# Substitutions in a nanobody against a DUF1127 protein

Our target is a DUF1127 domain-containing protein from Rhodobacterales.

Target sequence: MAVTRSNSGLDVVLDAGRTIFHQKRDQIRQALAKRKVYRATFSELAALTDRDLRDLGIPRSNIKRLAMEAVYDC

Starting nanobody sequence: EVQLVESGGGLVQAGGSLRLSCAASGFTSHILRTDWYRQAPGKQRVVVASIYSSGSTDYSNSVKGRFTISRDNAKNTVYLQMNSLKPEDTAVYYCAALKLLKGHGLAKYWGQGTQVTVSS

Here is the predicted structure of the unmutated complex.
Amino acid sequence: MAVTRSNSGLDVVLDAGRTIFHQKRDQIRQALAKRKVYRATFSELAALTDRDLRDLGIPRSNIKRLAMEAVYDC
Amino acid sequence: EVQLVESGGGLVQAGGSLRLSCAASGFTSHILRTDWYRQAPGKQRVVVASIYSSGSTDYSNSVKGRFTISRDNAKNTVYLQMNSLKPEDTAVYYCAALKLLKGHGLAKYWGQGTQVTVSS
Repeated sequence: MAVTRSNSGLDVVLDAGRTIFHQKRDQIRQALAKRKVYRATFSELAALTDRDLRDLGIPRSNIKRLAMEAVYDC
Repeated sequence: EVQLVESGGGLVQAGGSLRLSCAASGFTSHILRTDWYRQAPGKQRVVVASIYSSGSTDYSNSVKGRFTISRDNAKNTVYLQMNSLKPEDTAVYYCAALKLLKGHGLAKYWGQGTQVTVSS
């Protein structure tokens, strides 16, 4: 374990700020990754023919919802 | 309905290579995406690579440039070529297939996993 000197009040404030920054950055990264999966999945579903969708029982209007459901895999 | 079987795991020295296989059988039509996940001891299962039915691929930052996902449609098999392996790549590797099912929308199928151990 590394032992460091600290000014307890200032160090606590700086550590809290760093923690909040990393949490926000990670939230943004996750949102961007989820959007990428959504767009890729939407593109795959949009390429299905009307025959494919009929055989699967999927209205074309449901493709957006299915692409959103695919995101929860991450 | 779809069975996935991973193979190709094992023990390898750092800097080495392995190729994992994910063989799919059963009703394999309308698989939209196949993913490789890994779960290291004490950690959450995380996706490392994906291949879409279009052939588009995506990789986690930790494996970009070292791992390559590919597919052989004739064999219904997805591969993960792992090069420049590091001890932190040690994990159980799982493949997963995301498939469209009539009447259900999306379904996800998992393999049983294959162990990869990278020694220093």

Every structure and every change in binding that we discuss is computed rather than measured.

## Trial 1: Arg33Met

With Arg33Met, predicted binding to the target is greatly diminished. Arg33 sits in the binder's CDR1 loop and only grazes target Val37, Thr41 and Ala70, yet with methionine there, the nanobody cannot be placed reliably. Losing the charged, hydrogen-bonding tip may matter, but such light contacts do not explain so large an effect. The starting design remains our parent sequence, the one we build on.

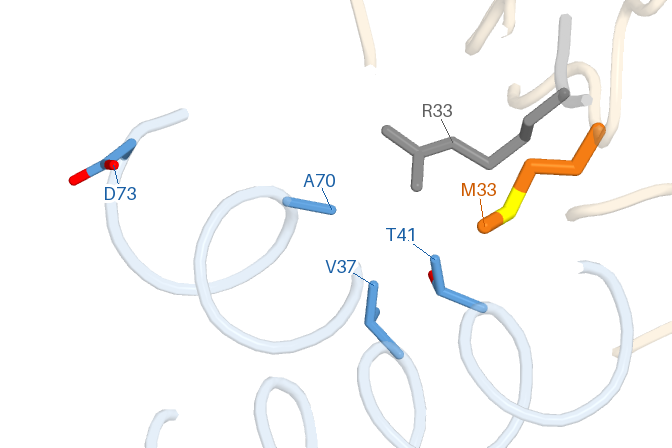
Arg33Met, with the old side chain in gray, the new one in orange, and target Val37, Thr41, Ala70 and Asp73 in blue. These views use one predicted model apiece and draw its polar contacts as dashes; the text counts only contacts that most of the models share.

## Trial 2: His30Thr

Now we turn to His30Thr, also in CDR1, and predicted binding worsens. Both histidine and threonine rest against target Leu56, so the partner is unchanged. Perhaps the short, branched threonine covers that leucine less well than a flat ring does. We keep the parent sequence.

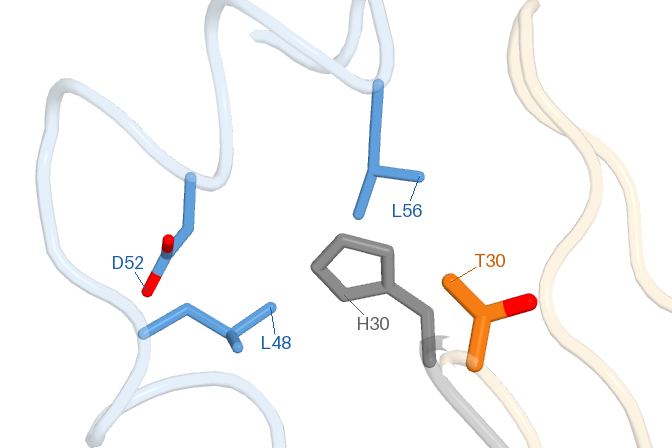
His30Thr beside target Leu48, Asp52 and Leu56.

## Trial 3: His30Tyr

His30Tyr is likely an improvement. Where histidine meets only target Leu56, tyrosine also lies against Leu48 and Asp52, and it hydrogen-bonds to Asp52. A larger ring tipped with a hydroxyl plausibly suits this patch of leucines beside a carboxylate. Binder Leu100, in CDR3, loses its contact with target Ile58, but the trade appears worthwhile, and this becomes the parent sequence.

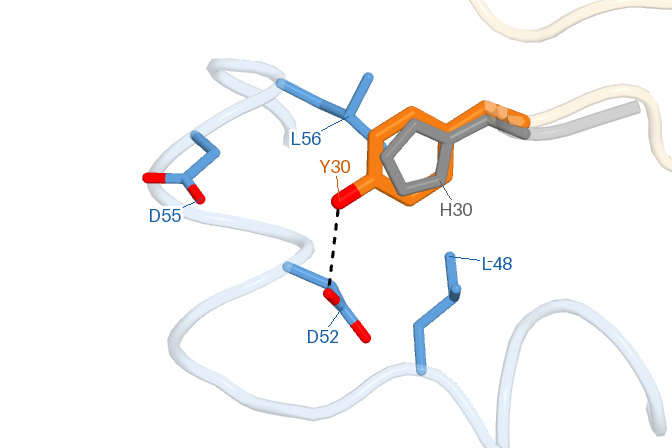
His30Tyr beside target Leu48, Asp52, Asp55 and Leu56.

## Trial 4: Leu32Tyr

For Leu32Tyr, the computed effect on binding is strongly unfavorable. In the parent sequence, this CDR1 leucine makes a hydrophobic contact with Leu45 on a target helix. With tyrosine, no dependable bound arrangement emerges, so we have no new contacts to inspect. The spot may be too tight for a rigid ring or too greasy for a hydroxyl. Leucine stays.

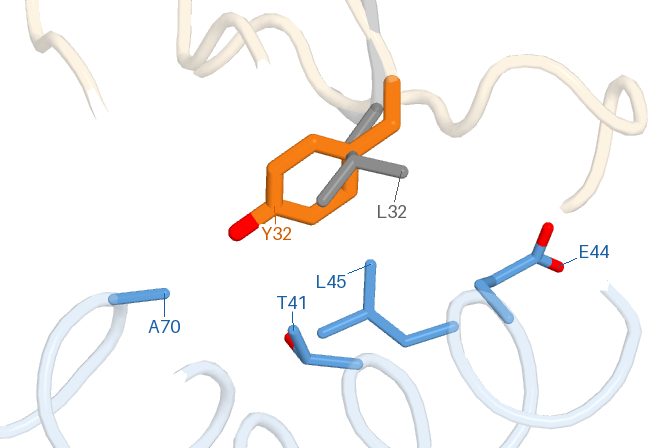
Leu32Tyr with target Thr41, Glu44, Leu45 and Ala70.

## Trial 5: Tyr30Asn

Variant Tyr30Asn is modelled as a compromised binder. Asparagine still touches target Leu56, but it gives up the packing against Leu48 and Asp52, along with the hydrogen bond to Asp52. An amide can certainly donate a hydrogen bond, so what it lacks here is probably reach and surface. We hold on to tyrosine.

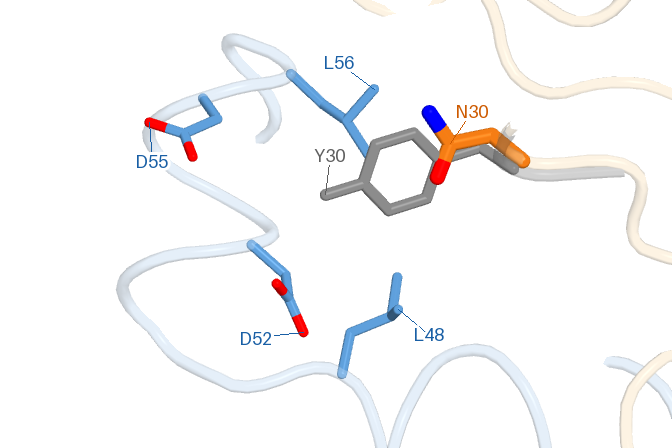
Tyr30Asn near target Leu48, Asp52, Asp55 and Leu56.

## Trial 6: Tyr30His+Lys108Thr

Take Tyr30His+Lys108Thr: the predicted outcome is a loss of affinity. Going back to histidine leaves position 30 touching only target Leu56. In CDR3, binder Lys108 has just a glancing contact with target Asp73, and threonine finds no lasting partner. We have already seen histidine fare worse than tyrosine, so the reversion could account for the loss, and the part played by Lys108Thr is unclear. Neither is carried forward.

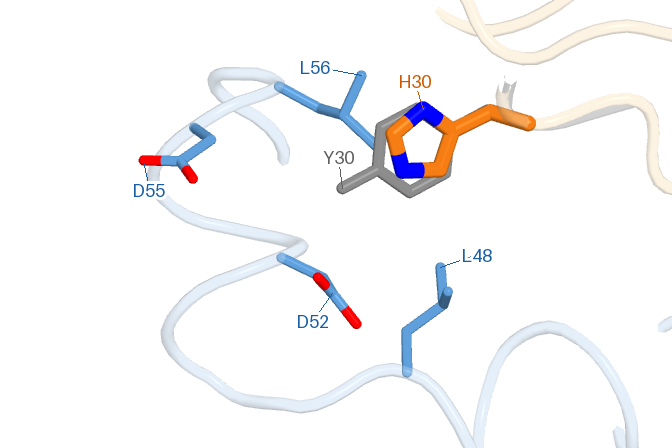
Tyr30His near target Leu48, Asp52, Asp55 and Leu56.

## Trial 7: Leu32Phe

In the Leu32Phe mutant, expected binding is diminished. Phenylalanine keeps the contact with target Leu45 and adds Thr41 and Ala70, so the contacts alone do not explain the decline. Both aromatic substitutions here fare worse than leucine, which suggests that a smaller aliphatic shape fits better against this helix. The parent sequence stands.

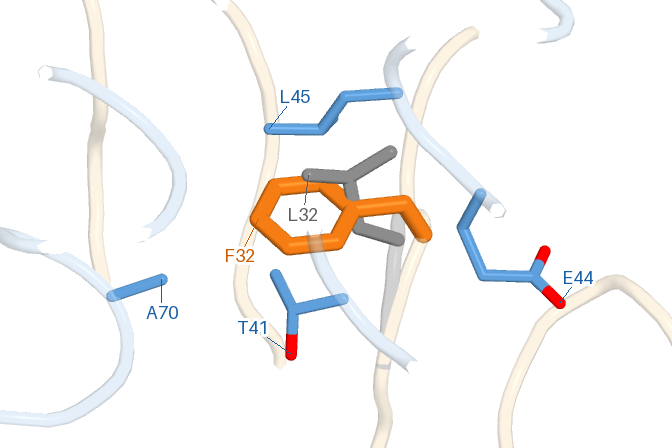
Leu32Phe among target Thr41, Glu44, Leu45 and Ala70.

## Trial 8: Arg33His

When the substitution is Arg33His, predicted binding holds about level. In place of arginine's faint contacts, histidine settles against target Thr41 and Glu44 and hydrogen-bonds to Glu44.

Its binder neighbors adjust too. Leu32 and the CDR2 residue Ser53 now press against that glutamate, and Ser53 gains a backbone hydrogen bond to it. Meanwhile, binder Ser54 loses its hydrogen bonds to Glu44, and binder Leu98 leaves target Ala70. The gains and losses seem to cancel, and we keep arginine.

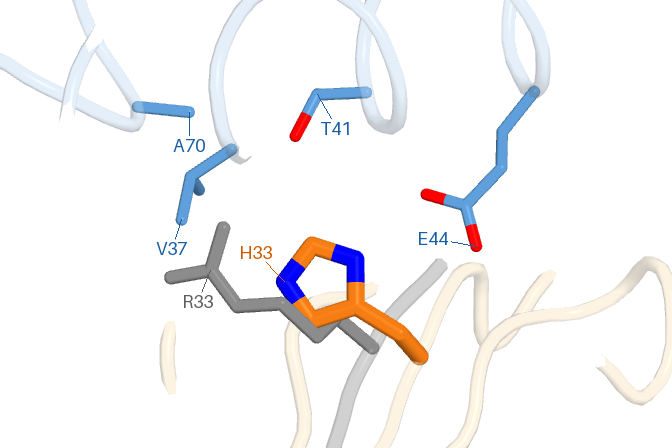
Arg33His with target Val37, Thr41, Glu44 and Ala70.

## Trial 9: Arg33Ile

Arg33Ile is likely a major setback. Arginine's light touch on target Val37, Thr41 and Ala70 might seem to invite a hydrophobic residue, but isoleucine yields no trustworthy complex. Since histidine is tolerated while methionine and isoleucine are not, we can infer that this position prefers a polar side chain. The substitution is dropped.

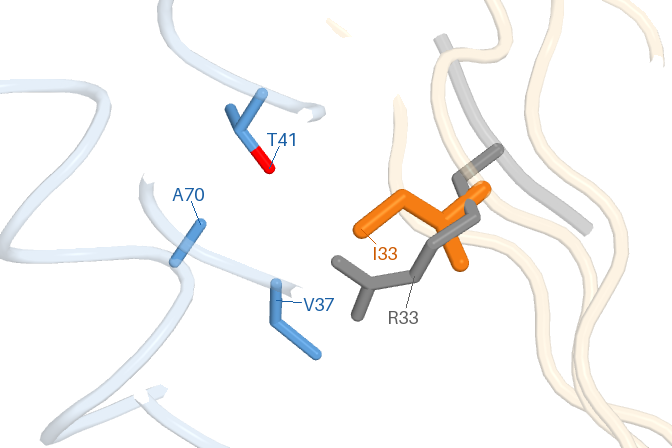
Arg33Ile beside target Val37, Thr41 and Ala70.

## Trial 10: Arg33Ser+Ser54Thr

The predicted effect of Arg33Ser+Ser54Thr on binding is severely unfavorable. In the parent sequence, Arg33 skims the target, while Ser54 in CDR2 hydrogen-bonds to target Glu44 through both backbone and side chain. The variant has no convincing placement. Serine may be too short to stand in for arginine, or threonine's extra methyl may crowd the glutamate. We cannot separate the two, and we keep neither.

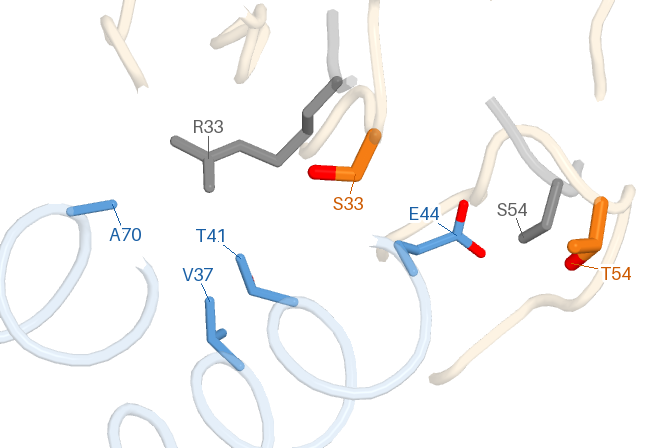
Arg33Ser+Ser54Thr with target Val37, Thr41, Glu44 and Ala70.

## Trial 11: Tyr30Val+Leu106Ile

Variant Tyr30Val+Leu106Ile is predicted to be a far weaker binder. The substitutions affect separate patches: binder Tyr30 covers target Leu48, Asp52 and Leu56, while Leu106 in CDR3 lies on target Leu66, Glu69 and Ala70. No reliable complex remains to examine. Valine fits the pattern of small residues faring poorly at position 30, but isoleucine's branching close to the backbone could also contribute. Both are left behind.

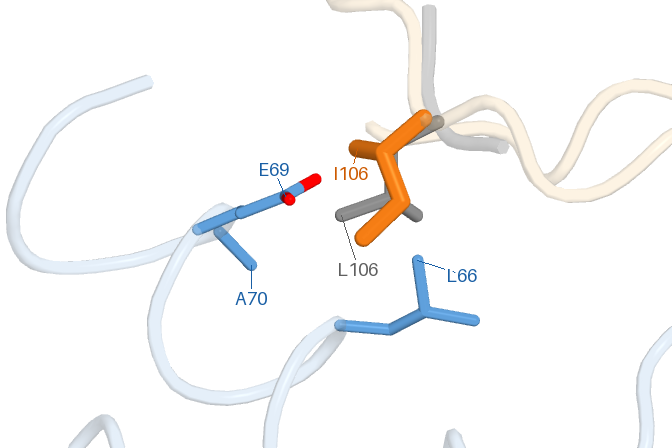
Leu106Ile beside target Leu66, Glu69 and Ala70.

## Trial 12: Arg33Phe

With Arg33Phe, computed binding is sharply diminished. The ring leans on target Thr41, and the neighbors respond much as they do to histidine. Binder Leu32 and Ser53 gain contacts with target Glu44, Ser54 loses its hydrogen bonds there, and Leu98 leaves target Ala70. Binder Leu100 also regains target Ile58.

Unlike histidine, though, phenylalanine has no side-chain hydrogen bond to offer Glu44, which may be why the two rings fare so differently. Arginine stays.

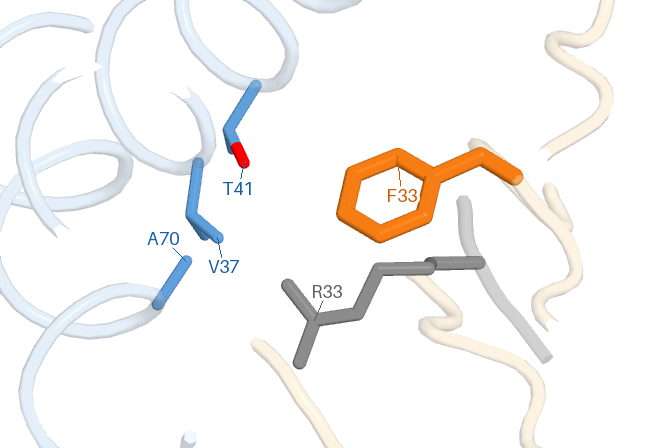
Arg33Phe near target Val37, Thr41 and Ala70.

## Trial 13: Arg33Leu+Lys102His

Next comes Arg33Leu+Lys102His, and predicted binding worsens greatly. Leucine loses even the slight hold that arginine has on the target. In CDR3, histidine preserves lysine's contact with target Leu56 and adds a hydrogen bond to the backbone of target Asp55. The other hydrophobic residues at position 33 make leucine the likelier cause, although this pairing cannot tell us what Lys102His does alone. We adopt neither.

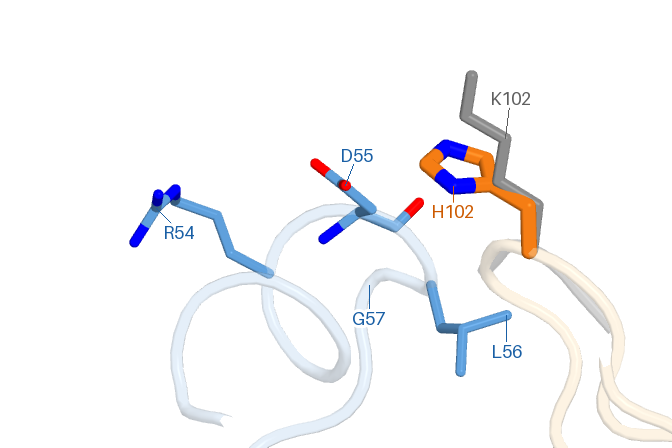
Lys102His alongside target Arg54, Asp55, Leu56 and Gly57.

## Trial 14: Leu106Phe

Leu106Phe is likely a step backward. Phenylalanine retains target Leu66 and Ala70 but loses Glu69, and binder Leu100, in the same CDR3 loop, trades target Leu45 for Ile58. Both side chains are hydrophobic, so shape is the more plausible issue: the broad ring may change how the loop sits against the helix. We stay with leucine.

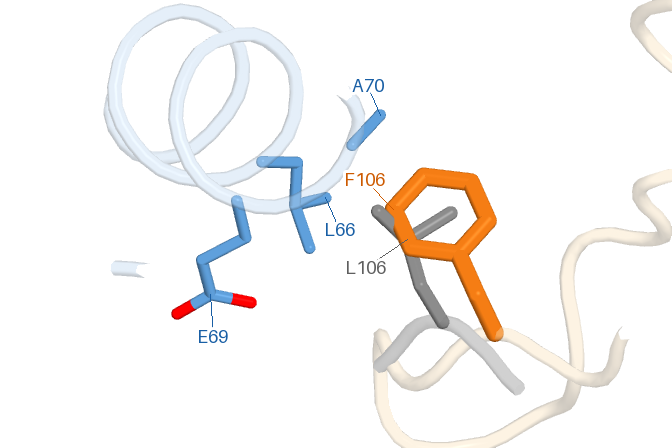
Leu106Phe with target Leu66, Glu69 and Ala70.

## Trial 15: Asp35Val+Ser54His

For Asp35Val+Ser54His, the computed effect on binding is strongly favorable. Where binder Ser54 engages only target Glu44, histidine lies along the helix against Val37, Ala40, Thr41 and Glu44. It keeps the backbone hydrogen bond to Glu44 and bonds to both the side chain and the backbone of Thr41. A ring with polar nitrogens seems well suited to this partly hydrophobic, partly polar surface.

The whole nanobody also shifts. Binder Arg33 gains a salt bridge with target Asp73, although it comes near the like charge of target Lys34, and binder Tyr52 hydrogen-bonds to that lysine. Binder Tyr30 lets go of target Leu48 and Asp52.

Position 35, in CDR1, makes no persistent target contact as either aspartate or valine. Still, removing a charge near Arg33 could act indirectly, so the credit belongs to the pair. Both enter the parent sequence.

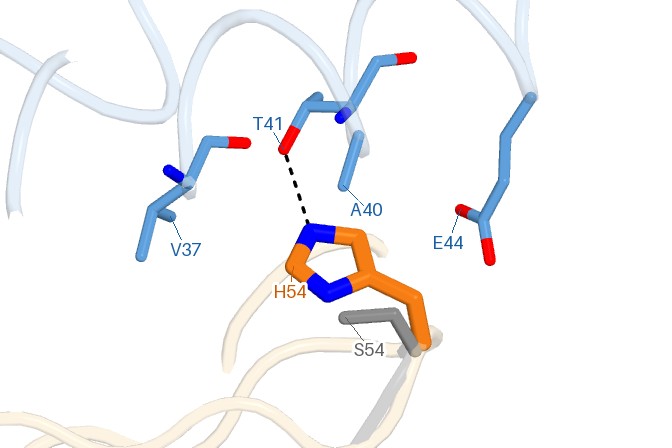
Ser54His with target Val37, Ala40, Thr41 and Glu44, the previous binder superimposed on the new pose.

## Trial 16: Tyr30Trp

Variant Tyr30Trp is modelled as a binder roughly equivalent to the parent sequence. In the shifted arrangement, tyrosine touches only target Leu56, whereas the larger tryptophan also reaches Leu48 and Asp52, without a hydrogen bond. The added contact brings no clear benefit, perhaps because either large ring covers Leu56 adequately. Tyrosine is retained.

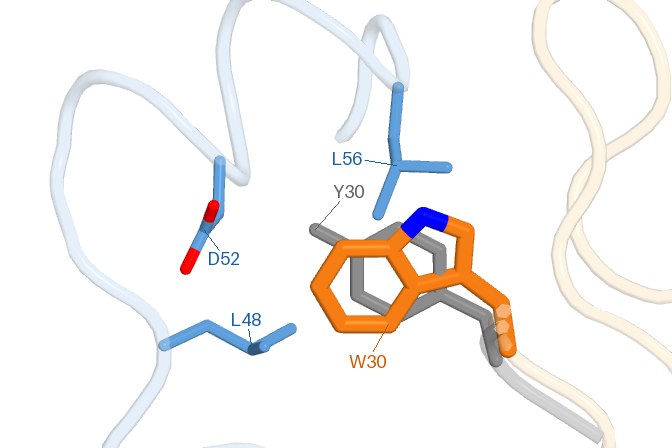
Tyr30Trp beside target Leu48, Asp52 and Leu56.

## The resulting design: His30Tyr+Asp35Val+Ser54His

Our best design overall carries His30Tyr+Asp35Val+Ser54His. It is predicted to bind far better than the starting nanobody, and its interface is modelled with confidence.

Final sequence: EVQLVESGGGLVQAGGSLRLSCAASGFTSYILRTVWYRQAPGKQRVVVASIYSHGSTDYSNSVKGRFTISRDNAKNTVYLQMNSLKPEDTAVYYCAALKLLKGHGLAKYWGQGTQVTVSS

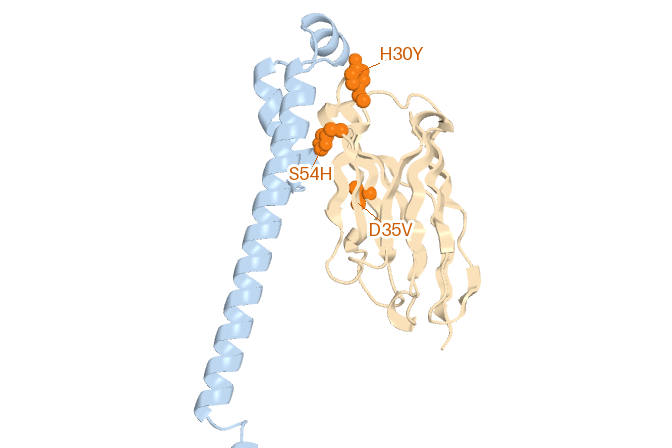
The final complex, with the target in pale blue, the binder in pale orange and the side chains that differ from the start as orange spheres.

So what does this target want from a binder? In CDR2, the predictions favor side chains that combine packing with hydrogen bonding. His54, introduced together with Val35, lies along the target helix from Val37 to Glu44, and Tyr52 meets target Val37 and Val71 while bonding to Lys34. Around them, binder Ser53 bonds to target Glu44, binder Asp58 pairs with target Lys34, and framework Asn61 bonds to target Gln30.

For the target's hydrophobic surface, the predictions favor a large aromatic residue at binder position 30, which shares target Leu56 with binder Lys102. The binder's leucines cover much of the rest: Leu32 on target Leu45, Leu98 on Ala70, Leu100 on Leu56 and Ile58, and Leu106 on Glu69 and Ala70.

At binder position 33, they favor a polar side chain with some reach. Arginine ends up engaging target Asp73 and the backbone of Ala70, and histidine is tolerated in the earlier pose. What the predictions tell us to avoid in the binder is a hydrophobic residue at 33, a small residue at 30, and an aromatic ring in place of leucine at 32 or 106.